# Designing a minibinder for a DNA-binding phage protein

The target is a DNA-binding phage protein from Pseudomonadota.

Target sequence: MALTRDFKETVKARAERDPEFRVALLEEALDAFLNADLNTGKVLLRDYVNATVGFEQLGAQLQKSPKSLMRMLGERGNPRADNLFAVVAHLKAHEGVSFSVRRSGRP

Starting binder: RREEIEKFLEKVVEKKPEQYKAALILFRQLESEEEIREFLKHLAAHFGVNPGELEEEDREELKRILKEYGVDIEKEAKKYLEELANQ

Modelled complex:
């Protein structure tokens, strides 16, 4: 069950104005993928895209149709690894950040 | 007070991370009590119109947390449903 529309708009509005929140969405999406939680990662990437470039612009930048990208990150999407990480790499560059993997202690 | 909200959200995220993870991330960015209160109004509306999303114990915990911020779950759910009907 998706959050209410008002809640989704709240998330989007914050992401539009807060770079630290946007970066957190990308970081948590990567963490979700590393924990084999594809659905959570896809949702977080969709939230990021909707608040930033949008699927039209993302499609132009990646030379893929917006509909194909929406389907890939949609509820039923099972993206190939090359496609998924091309999206992640692009969004990381859009934010001008670099991610590095560090091993943490046990929780 | 803030710690209680975060713990509640972490519990909810553990059960349905794809649905609630963004809400937890957002909450962690909030700095003012006003921002937190507005966030809680949205949370109250969501769980008010989706009562089956929480077990009774968690629902009572949410109601207690909301009361500390002056937020009424049934009032917020009614407002949301009225807004939806007017669109």
């Amino acid at each position: 069950m998706a959050l209410t529309r008002d809640f989704k708009e709240t998330v989007k509005a914050r992401a539009e104005r807060d770079p630290e929140f946007r970066v957190a969405l990308l970081e948590e999406a990567l963490d979700a993928f590393l924990n084999a939680d594809l659905n959570t990662g896809k949702v977080l990437l969709r939230d990021y895209v909707n608040a930033t470039v949008g699927f039209e612009q993302l499609g132009a930048q990646l030379q893929k149709s917006p509909k194909s990208l929406m389907r890939m990150l949609g509820e039923r999407g099972n993206p190939r690894a090359d496609n998924l990480f091309a999206v992640v790499a692009h969004l990381k560059a859009h934010e001008g950040v670099s991610f590095s993997v560090r091993r943490s202690g046990r929780p | 007070r803030r710690e209680e909200i975060e713990k509640f959200l972490e519990k909810v995220v553990e059960k349905k991370p794809e649905q609630y993870k963004a809400a937890l991330i957002l909450f962690r960015q909030l700095e003012s009590e006003e921002e937190i209160r507005e966030f809680l109004k949205h949370l109250a509306a969501h769980f008010g119109v989706n009562p089956g999303e929480l077990e009774e114990e968690d629902r009572e915990e949410l109601k207690r947390i909301l009361k500390e911020y002056g937020v009424d779950i049934e009032k917020e759910a009614k407002k949301y449903l009225e807004e939806l009907a007017n669109q």

All structures and binding effects here are a prediction model's estimates, presumably reasonable but not measured.

## Round 1: E35K, F39A

In the binder's third helix, E35 forms a salt bridge with target R14, and F39 rests against target F7. What happens when they become lysine and alanine?

Result: Predicted binding is greatly reduced, and the starting design remains the incumbent. The model cannot place the variant with confidence. Lysine probably repels R14 and alanine leaves F7 less covered, though either swap could dominate.

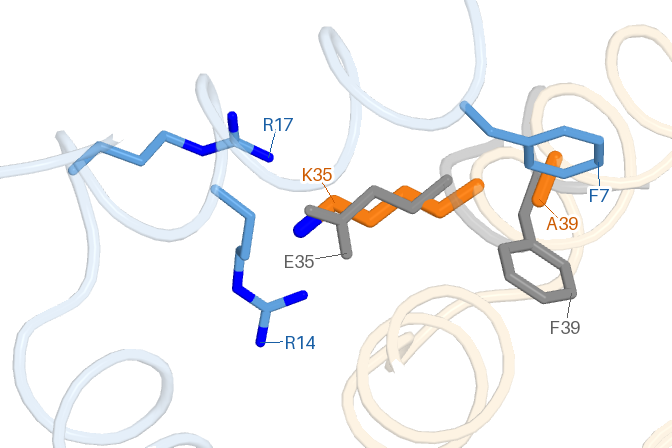
E35K and F39A near target F7, R14 and R17, with old side chains gray, new ones orange and target residues blue. Dashes in these pictures mark polar contacts in a single prediction; only those that persist from model to model count as bonds in the text.

## Round 2: P17H, F39Y, E53W

Binder loop residue P17 grazes target D37 and T40, F39 meets target F7, and loop residue E53 lies against target M1. How do histidine, tyrosine and tryptophan fare in their places?

Result: Predicted binding is greatly improved, and all three swaps enter the new incumbent. Y39 keeps the F7 contact, W53 only brushes M1, and H17 has no steady partner. The binder shifts, bringing its A22 onto target V43 and L44 and its Y20 from target L3 to M1, while its K21 loses a salt bridge to target E28. The new hydrophobic seating may explain the gain, but no single swap can be credited.

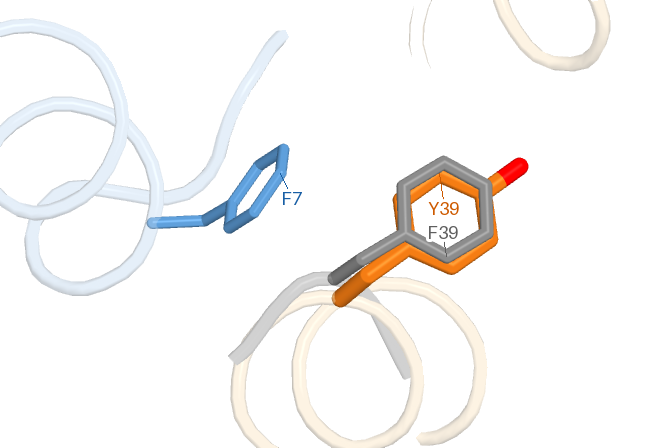
F39Y beside target F7, with the old binder laid onto the new pose.

## Round 3: L30M, Y39V

Binder L30, in the loop after helix 2, and Y39 both touch target F7. Can methionine and valine take over?

Result: The variant scores far below the incumbent. V39 still reaches F7, but M30 lies against target F21 instead, and binder A22 loses target L44. Thinner cover around F7 is a plausible cause.

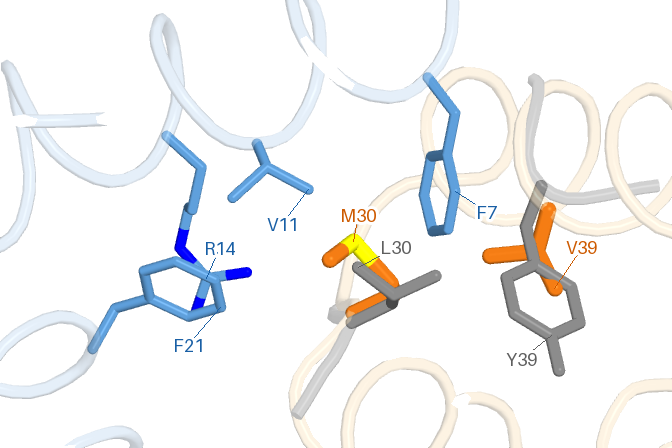
L30M and Y39V with target F7, V11, R14 and F21.

## Round 4: E31R, L43F, E83T

Binder loop residue E31 pairs with target R14, L43 in helix 3 touches target M1, and E83 in helix 5 hydrogen-bonds to the backbone of target R5. What follows from arginine, phenylalanine and threonine here?

Result: The set is predicted to be very damaging. R31 and T83 have no steady partners, F43 meets target F7, and the binder shifts, pulling its A22 off target V43 and L44. Lost polar links and altered seating may both contribute.

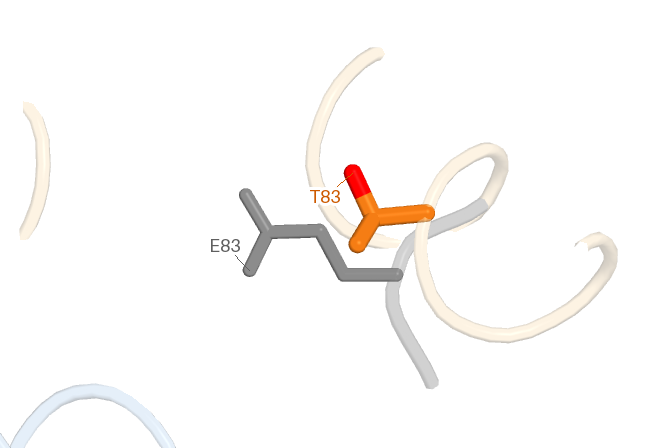
E83T, with the old binder laid onto the new pose and no target residue near enough to draw.

## Round 5: Q19T, L30F

Binder Q19, in helix 2, skims target N39, while L30 sits against target F7. How does the model treat threonine at 19 and phenylalanine at 30?

Result: Predicted binding is reduced. T19 grazes target M1, and F30 spreads over target F7, R14 and F21, while binder E31 stops lying against R14. The ring may crowd its neighbor despite touching more of the target.

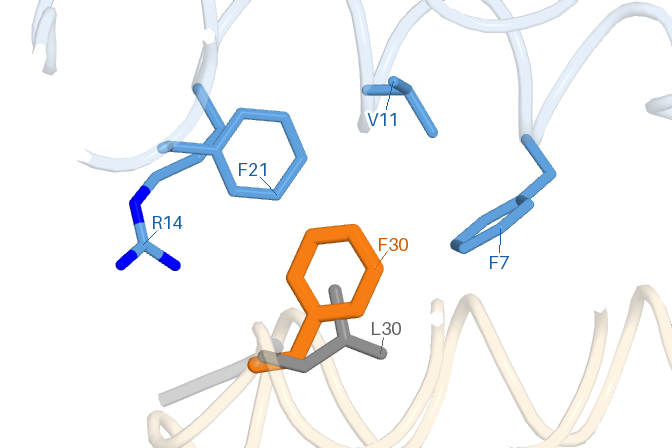
L30F among target F7, V11, R14 and F21.

## Round 6: Q29F, H46Y

In helix 2, binder Q29 touches target F21 and makes a backbone hydrogen bond to target R14. In helix 3, H46 contacts target M1 and hydrogen-bonds to the backbone of A2. What do phenylalanine and tyrosine do here?

Result: This variant is less likely to bind, by the model. F29 keeps the old contacts and adds target A24, L25 and E28, but Y46 retains only M1, which binder Y20 and L43 release. A looser hold on the target's N-terminus may outweigh the added packing.

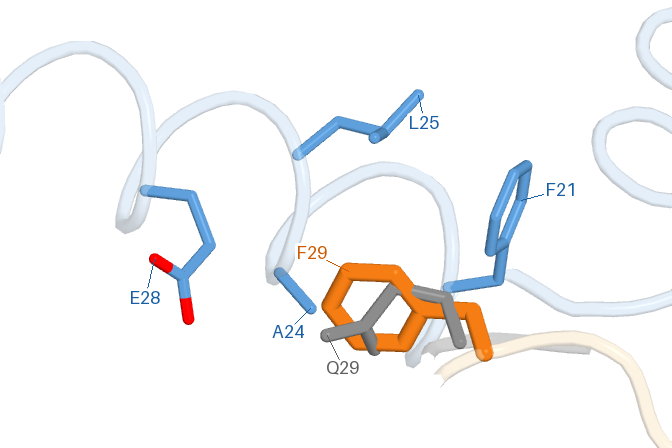
Q29F with target F21, A24, L25 and E28.

## Round 7: L43T, H46F, E83L

Binder L43, H46 and E83 hold the target's N-terminal stretch at M1, A2 and R5. Do threonine, phenylalanine and leucine suit these sites?

Result: Predicted binding falls sharply. F46 touches only M1, while T43 and L83 disengage. Neither phenylalanine nor leucine can hydrogen-bond through its side chain to the target backbone, which probably accounts for part of the loss.

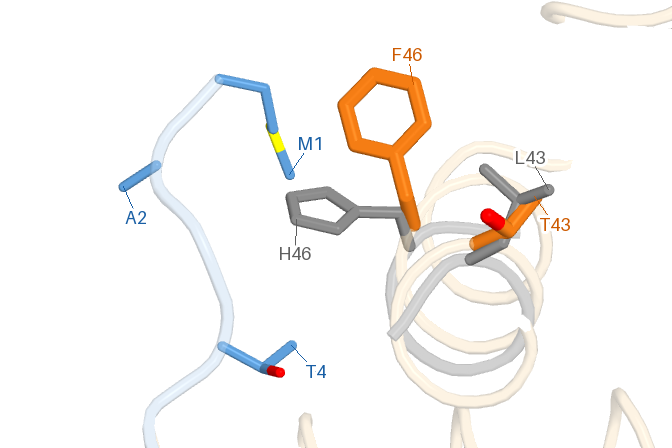
H46F and L43T near target M1, A2 and T4.

## Round 8: E18Y, I25F, L30F

In helix 2, binder E18 brushes target T40 and I25 meets target E28 and L44; L30 touches target F7. What if all three become aromatic?

Result: The design scores below the incumbent. Y18 finds no steady partner, F25 adds target A24 and L25, and F30 adds V11, R14 and F21. However, binder L26 loses F7 and E31 loses its R14 salt bridge, so the rings may displace existing contacts.

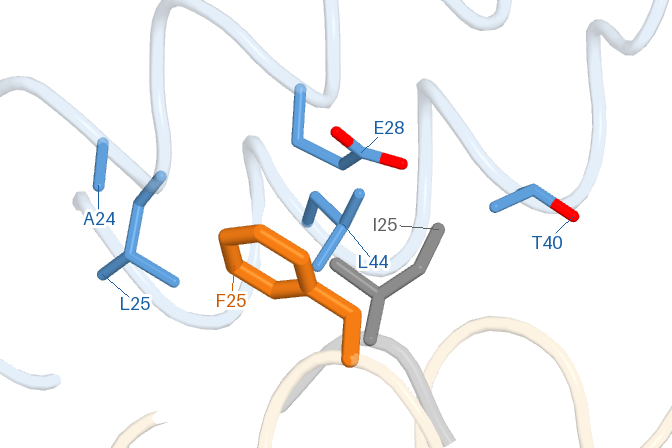
I25F with target A24, L25, E28, T40 and L44.

## Round 9: E18L, E31K, E83D

These binder glutamates respectively graze target T40, pair with R14 and bond to the R5 backbone. What comes of swapping in leucine, lysine and aspartate?

Result: By the model, binding becomes far less likely. L18 reaches target N39 and V43, but K31 and D83 lose contact, and the binder shifts its A22 off V43 and L44. Lysine may be repelled by R14, and aspartate may be too short to reach R5.

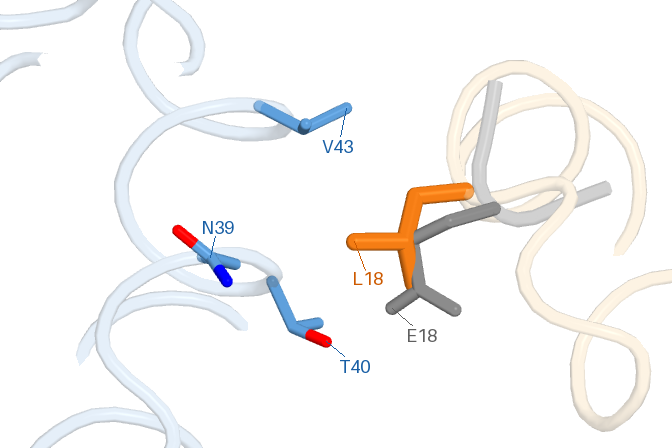
E18L near target N39, T40 and V43, with the old binder laid onto the new pose.

## Round 10: L30I, E31D

The binder's loop touches target F7 through L30 and target R14 through E31. How do their close relatives, isoleucine and aspartate, compare?

Result: They score far below the incumbent. I30 merely grazes R14, D31 has no steady contact, and binder H42 and L43 let go of target M1. Side-chain shape and reach seem to matter here even when charge and hydrophobicity are preserved.

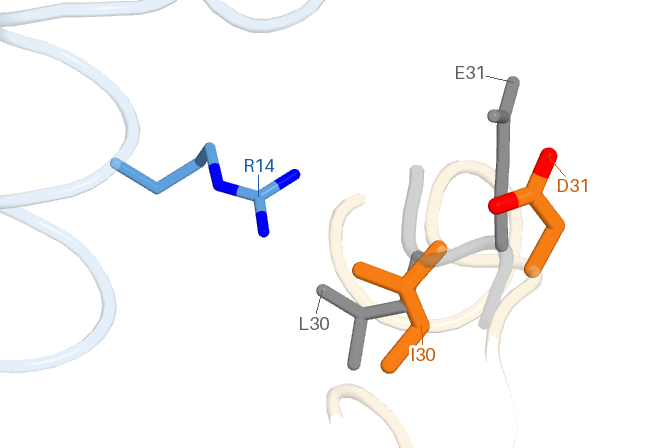
L30I and E31D near target R14, with the old binder laid onto the new pose.

## Round 11: E31Y, E38M

Binder E31 pairs with target R14 but also lies near the acidic D18. E38, in helix 3, touches target F7 and T10. What happens with uncharged tyrosine and methionine?

Result: Predicted binding is essentially unchanged, and the incumbent stays. Y31 still lies against R14, and M38 touches target D6, F7 and T10. The salt bridge appears dispensable in this pairing, perhaps because tyrosine keeps the packing and removes the repulsion from D18.

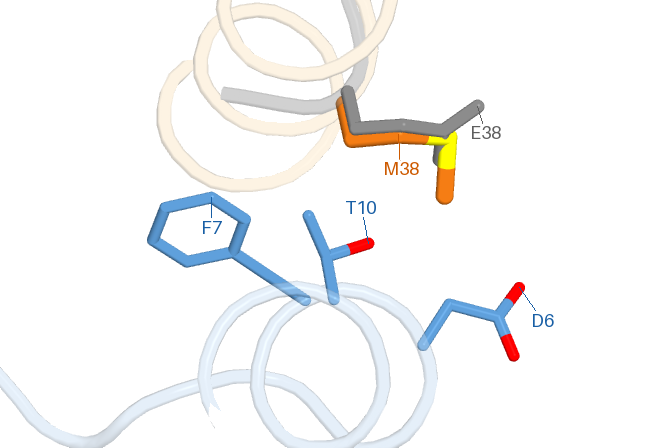
E38M with target D6, F7 and T10.

## Round 12: A23V, L26Y, Q29L

Along binder helix 2, A23 skims target M1, L26 touches F7 and F21, and Q29 meets R14 and F21. How do valine, tyrosine and leucine fit?

Result: The swaps are predicted to be damaging. V23 settles against M1, L29 adds target A24, and Y26 reaches across target L3, F7, V11, L25 and L44 to hydrogen-bond with D47. Binder A22 loses target V43 and L44, suggesting that the tyrosine props the helix away.

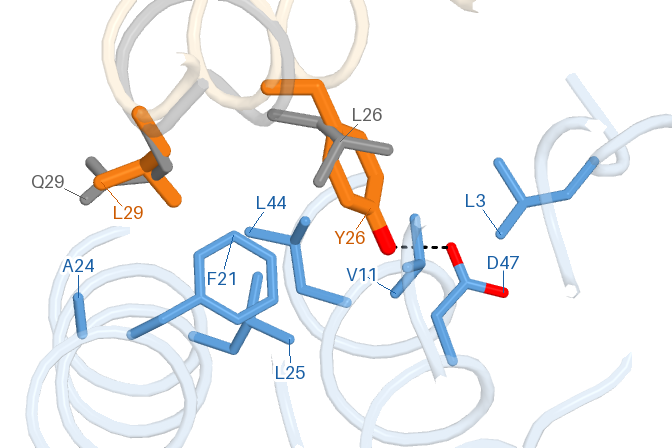
L26Y and Q29L among target L3, V11, F21, A24, L25, L44 and D47.

## Round 13: A22F, E38K, H46Y

Binder A22, in helix 2, sits against target V43 and L44, E38 against F7 and T10, and H46 against M1 and A2. What is the effect of phenylalanine, lysine and tyrosine?

Result: Predicted binding is greatly reduced, and the model finds no reliable arrangement for the complex. Phenylalanine may be too large for the space alanine fills, but there are no contacts to confirm this or to clear the other swaps.

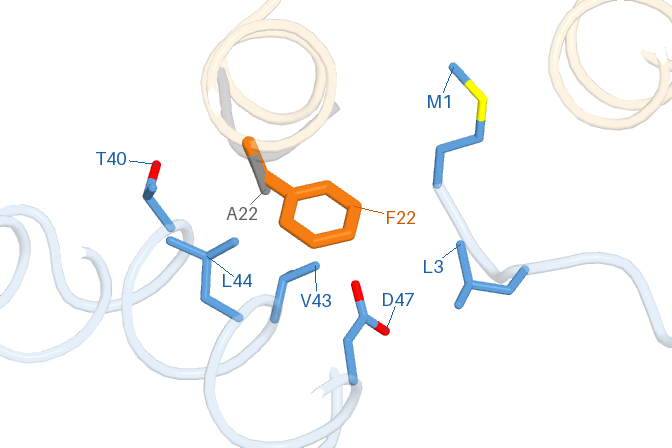
A22F laid onto the earlier design's pose, near target M1, L3, T40, V43, L44 and D47.

## Round 14: Q29K, F47H

Binder Q29 contacts target R14 and F21, while F47 in helix 3 has no steady target partner. What do lysine and histidine bring?

Result: Predicted binding is improved, and both swaps join the incumbent. K29 keeps the backbone bond to R14, lies along target F21 and A24, and forms a salt bridge with target E28. Its hydrocarbon stem and charged tip seem well matched to this patch. H47 makes no steady contact, though an indirect contribution remains possible.

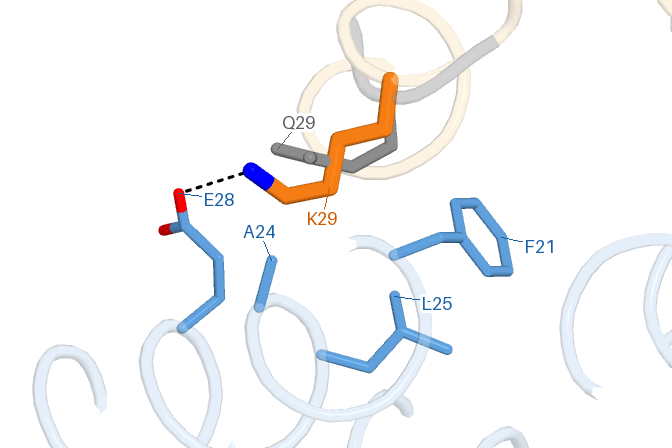
Q29K with target F21, A24, L25 and E28.

## Round 15: Q19Y, L26Y, K79T

In the incumbent, binder Q19 brushes target M1, L26 touches F7 and F21, and K79 in helix 5 pairs with target D6. How do tyrosines at 19 and 26 and threonine at 79 fare?

Result: The variant is far less likely to bind, by the model. Y19 and T79 lack steady partners. Y26 again bonds to target D47, and binder A22 again loses V43 and L44. The same apparent wedging may be compounded by the lost D6 salt bridge.

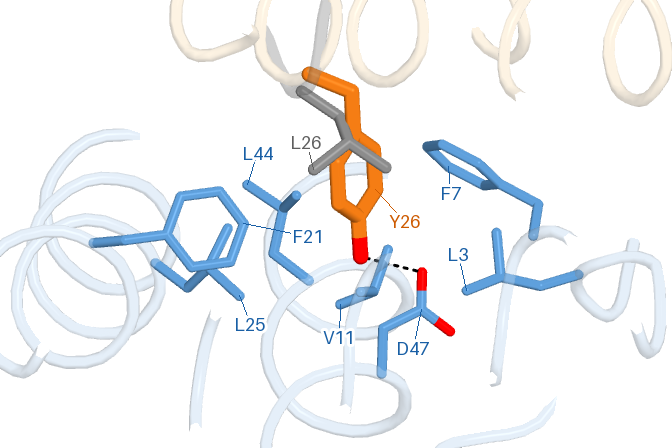
L26Y among target L3, F7, V11, F21, L25, L44 and D47.

## Round 16: Y20W, E38N

Binder Y20, in helix 2, rests on target M1, and E38 touches target T10 near the like-charged D6. What changes with tryptophan and asparagine?

Result: The pair is predicted to be tolerated, scoring about level with the incumbent, and is not carried forward. W20 keeps M1 and N38 hydrogen-bonds to T10. New bonds from binder H17 and E18 to target D37 and N39 may offset a lost salt bridge between binder K21 and D37.

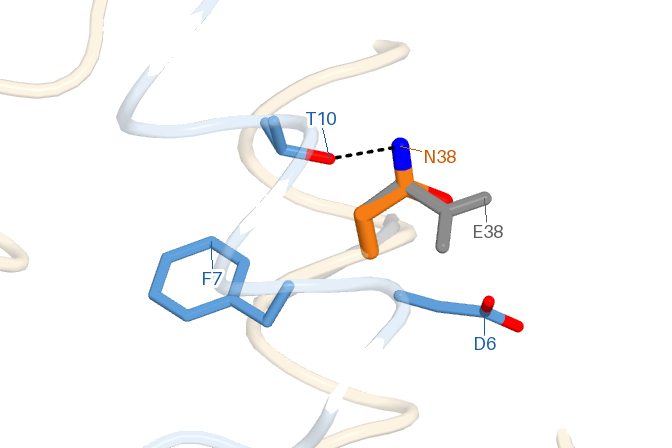
E38N with target D6, F7 and T10.

## Round 17: L30F, H42T, L43W

Binder H42, in helix 3, spans target M1, L3, T4 and F7 and bonds to the T4 backbone. L30 touches F7, and L43 touches M1. What results from phenylalanine at 30, threonine at 42 and tryptophan at 43?

Result: Predicted binding drops steeply. T42 still hydrogen-bonds to T4 but no longer reaches F7, W43 stays on M1, and F30 adds target V11 and F21. Losing the histidine ring may matter, as may the added bulk; the contacts do not settle it.

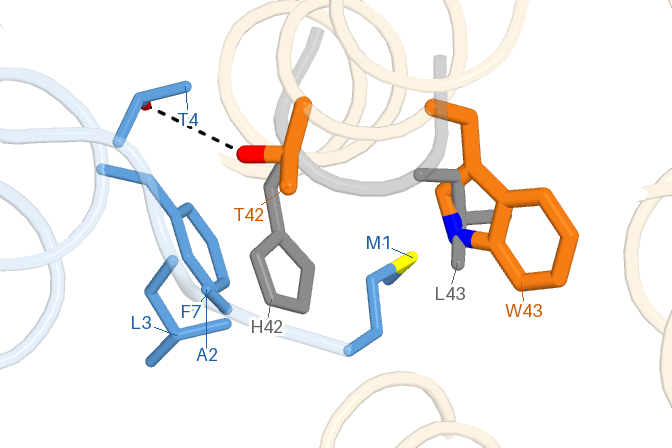
H42T and L43W with target M1, A2, L3, T4 and F7.

## Round 18: Y20V, E31M, E35D

Binder Y20 touches target M1, E31 pairs with target R14, and E35 pairs with both R14 and R17. How do valine, methionine and aspartate perform?

Result: They score far below the incumbent. V20 disengages and M31 moves to target F7, though D35 keeps the salt bridges. The binder shifts, and its K29 loses target R14, F21 and A24, which probably contributes to the decline.

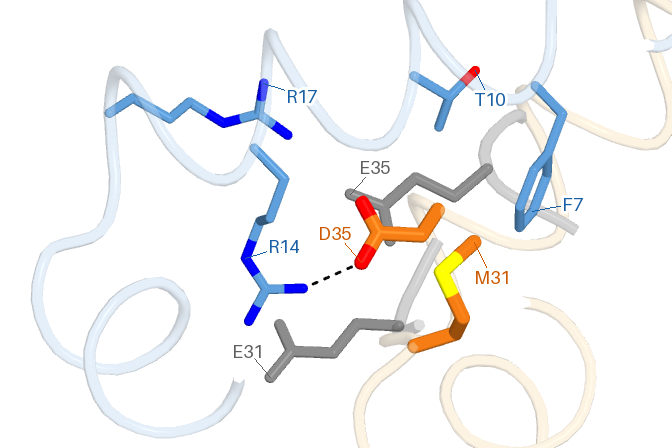
E35D and E31M with target F7, T10, R14 and R17.

## The final design and what the target wants

The best design comes from round 14 and carries P17H, Q29K, F39Y, F47H and E53W. Its predicted binding is far above that of the start, and its interface is modelled with confidence.

Final binder: RREEIEKFLEKVVEKKHEQYKAALILFRKLESEEEIREYLKHLAAHHGVNPGWLEEEDREELKRILKEYGVDIEKEAKKYLEELANQ

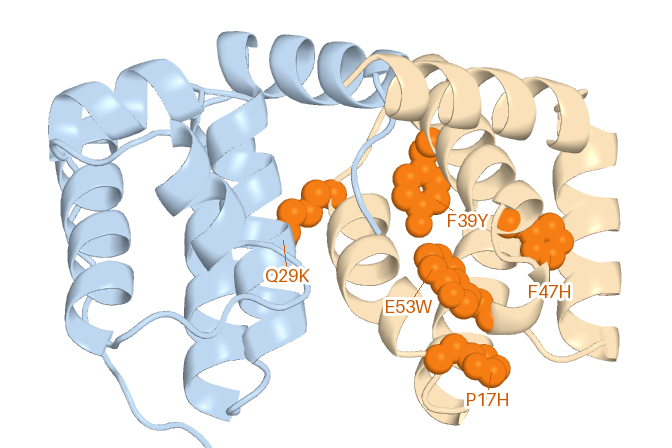
The final complex, with the target pale blue, the binder pale orange and side chains that differ from the start as orange spheres.

Because the swaps come in groups, preferences at single positions are inferences. The predictions favor a closely fitted hydrophobic center: binder L26, L30 and an aromatic residue at 39 around target F7, with I25 and a small A22 against target L44. They also favor a hold on the target's N-terminal stretch, where binder H42, H46 and E83 hydrogen-bond to the backbone, and L43 and an aromatic residue at 20 cover target M1.

Around this center, the model prefers complementary charges: binder K29 for target E28, E35 for target R14 and R17, and K79 for target D6. Binder position 38 accepts methionine or asparagine, and position 31 accepts glutamate or tyrosine, both of which lie against R14.

The predictions argue against positive charge at binder positions 31 and 35, small residues at 39, and replacing L30 or the histidines at 42 and 46. They also disfavor designs with large rings at 22, 25, 26, 29 or 30, where added contacts repeatedly come with losses elsewhere in the interface.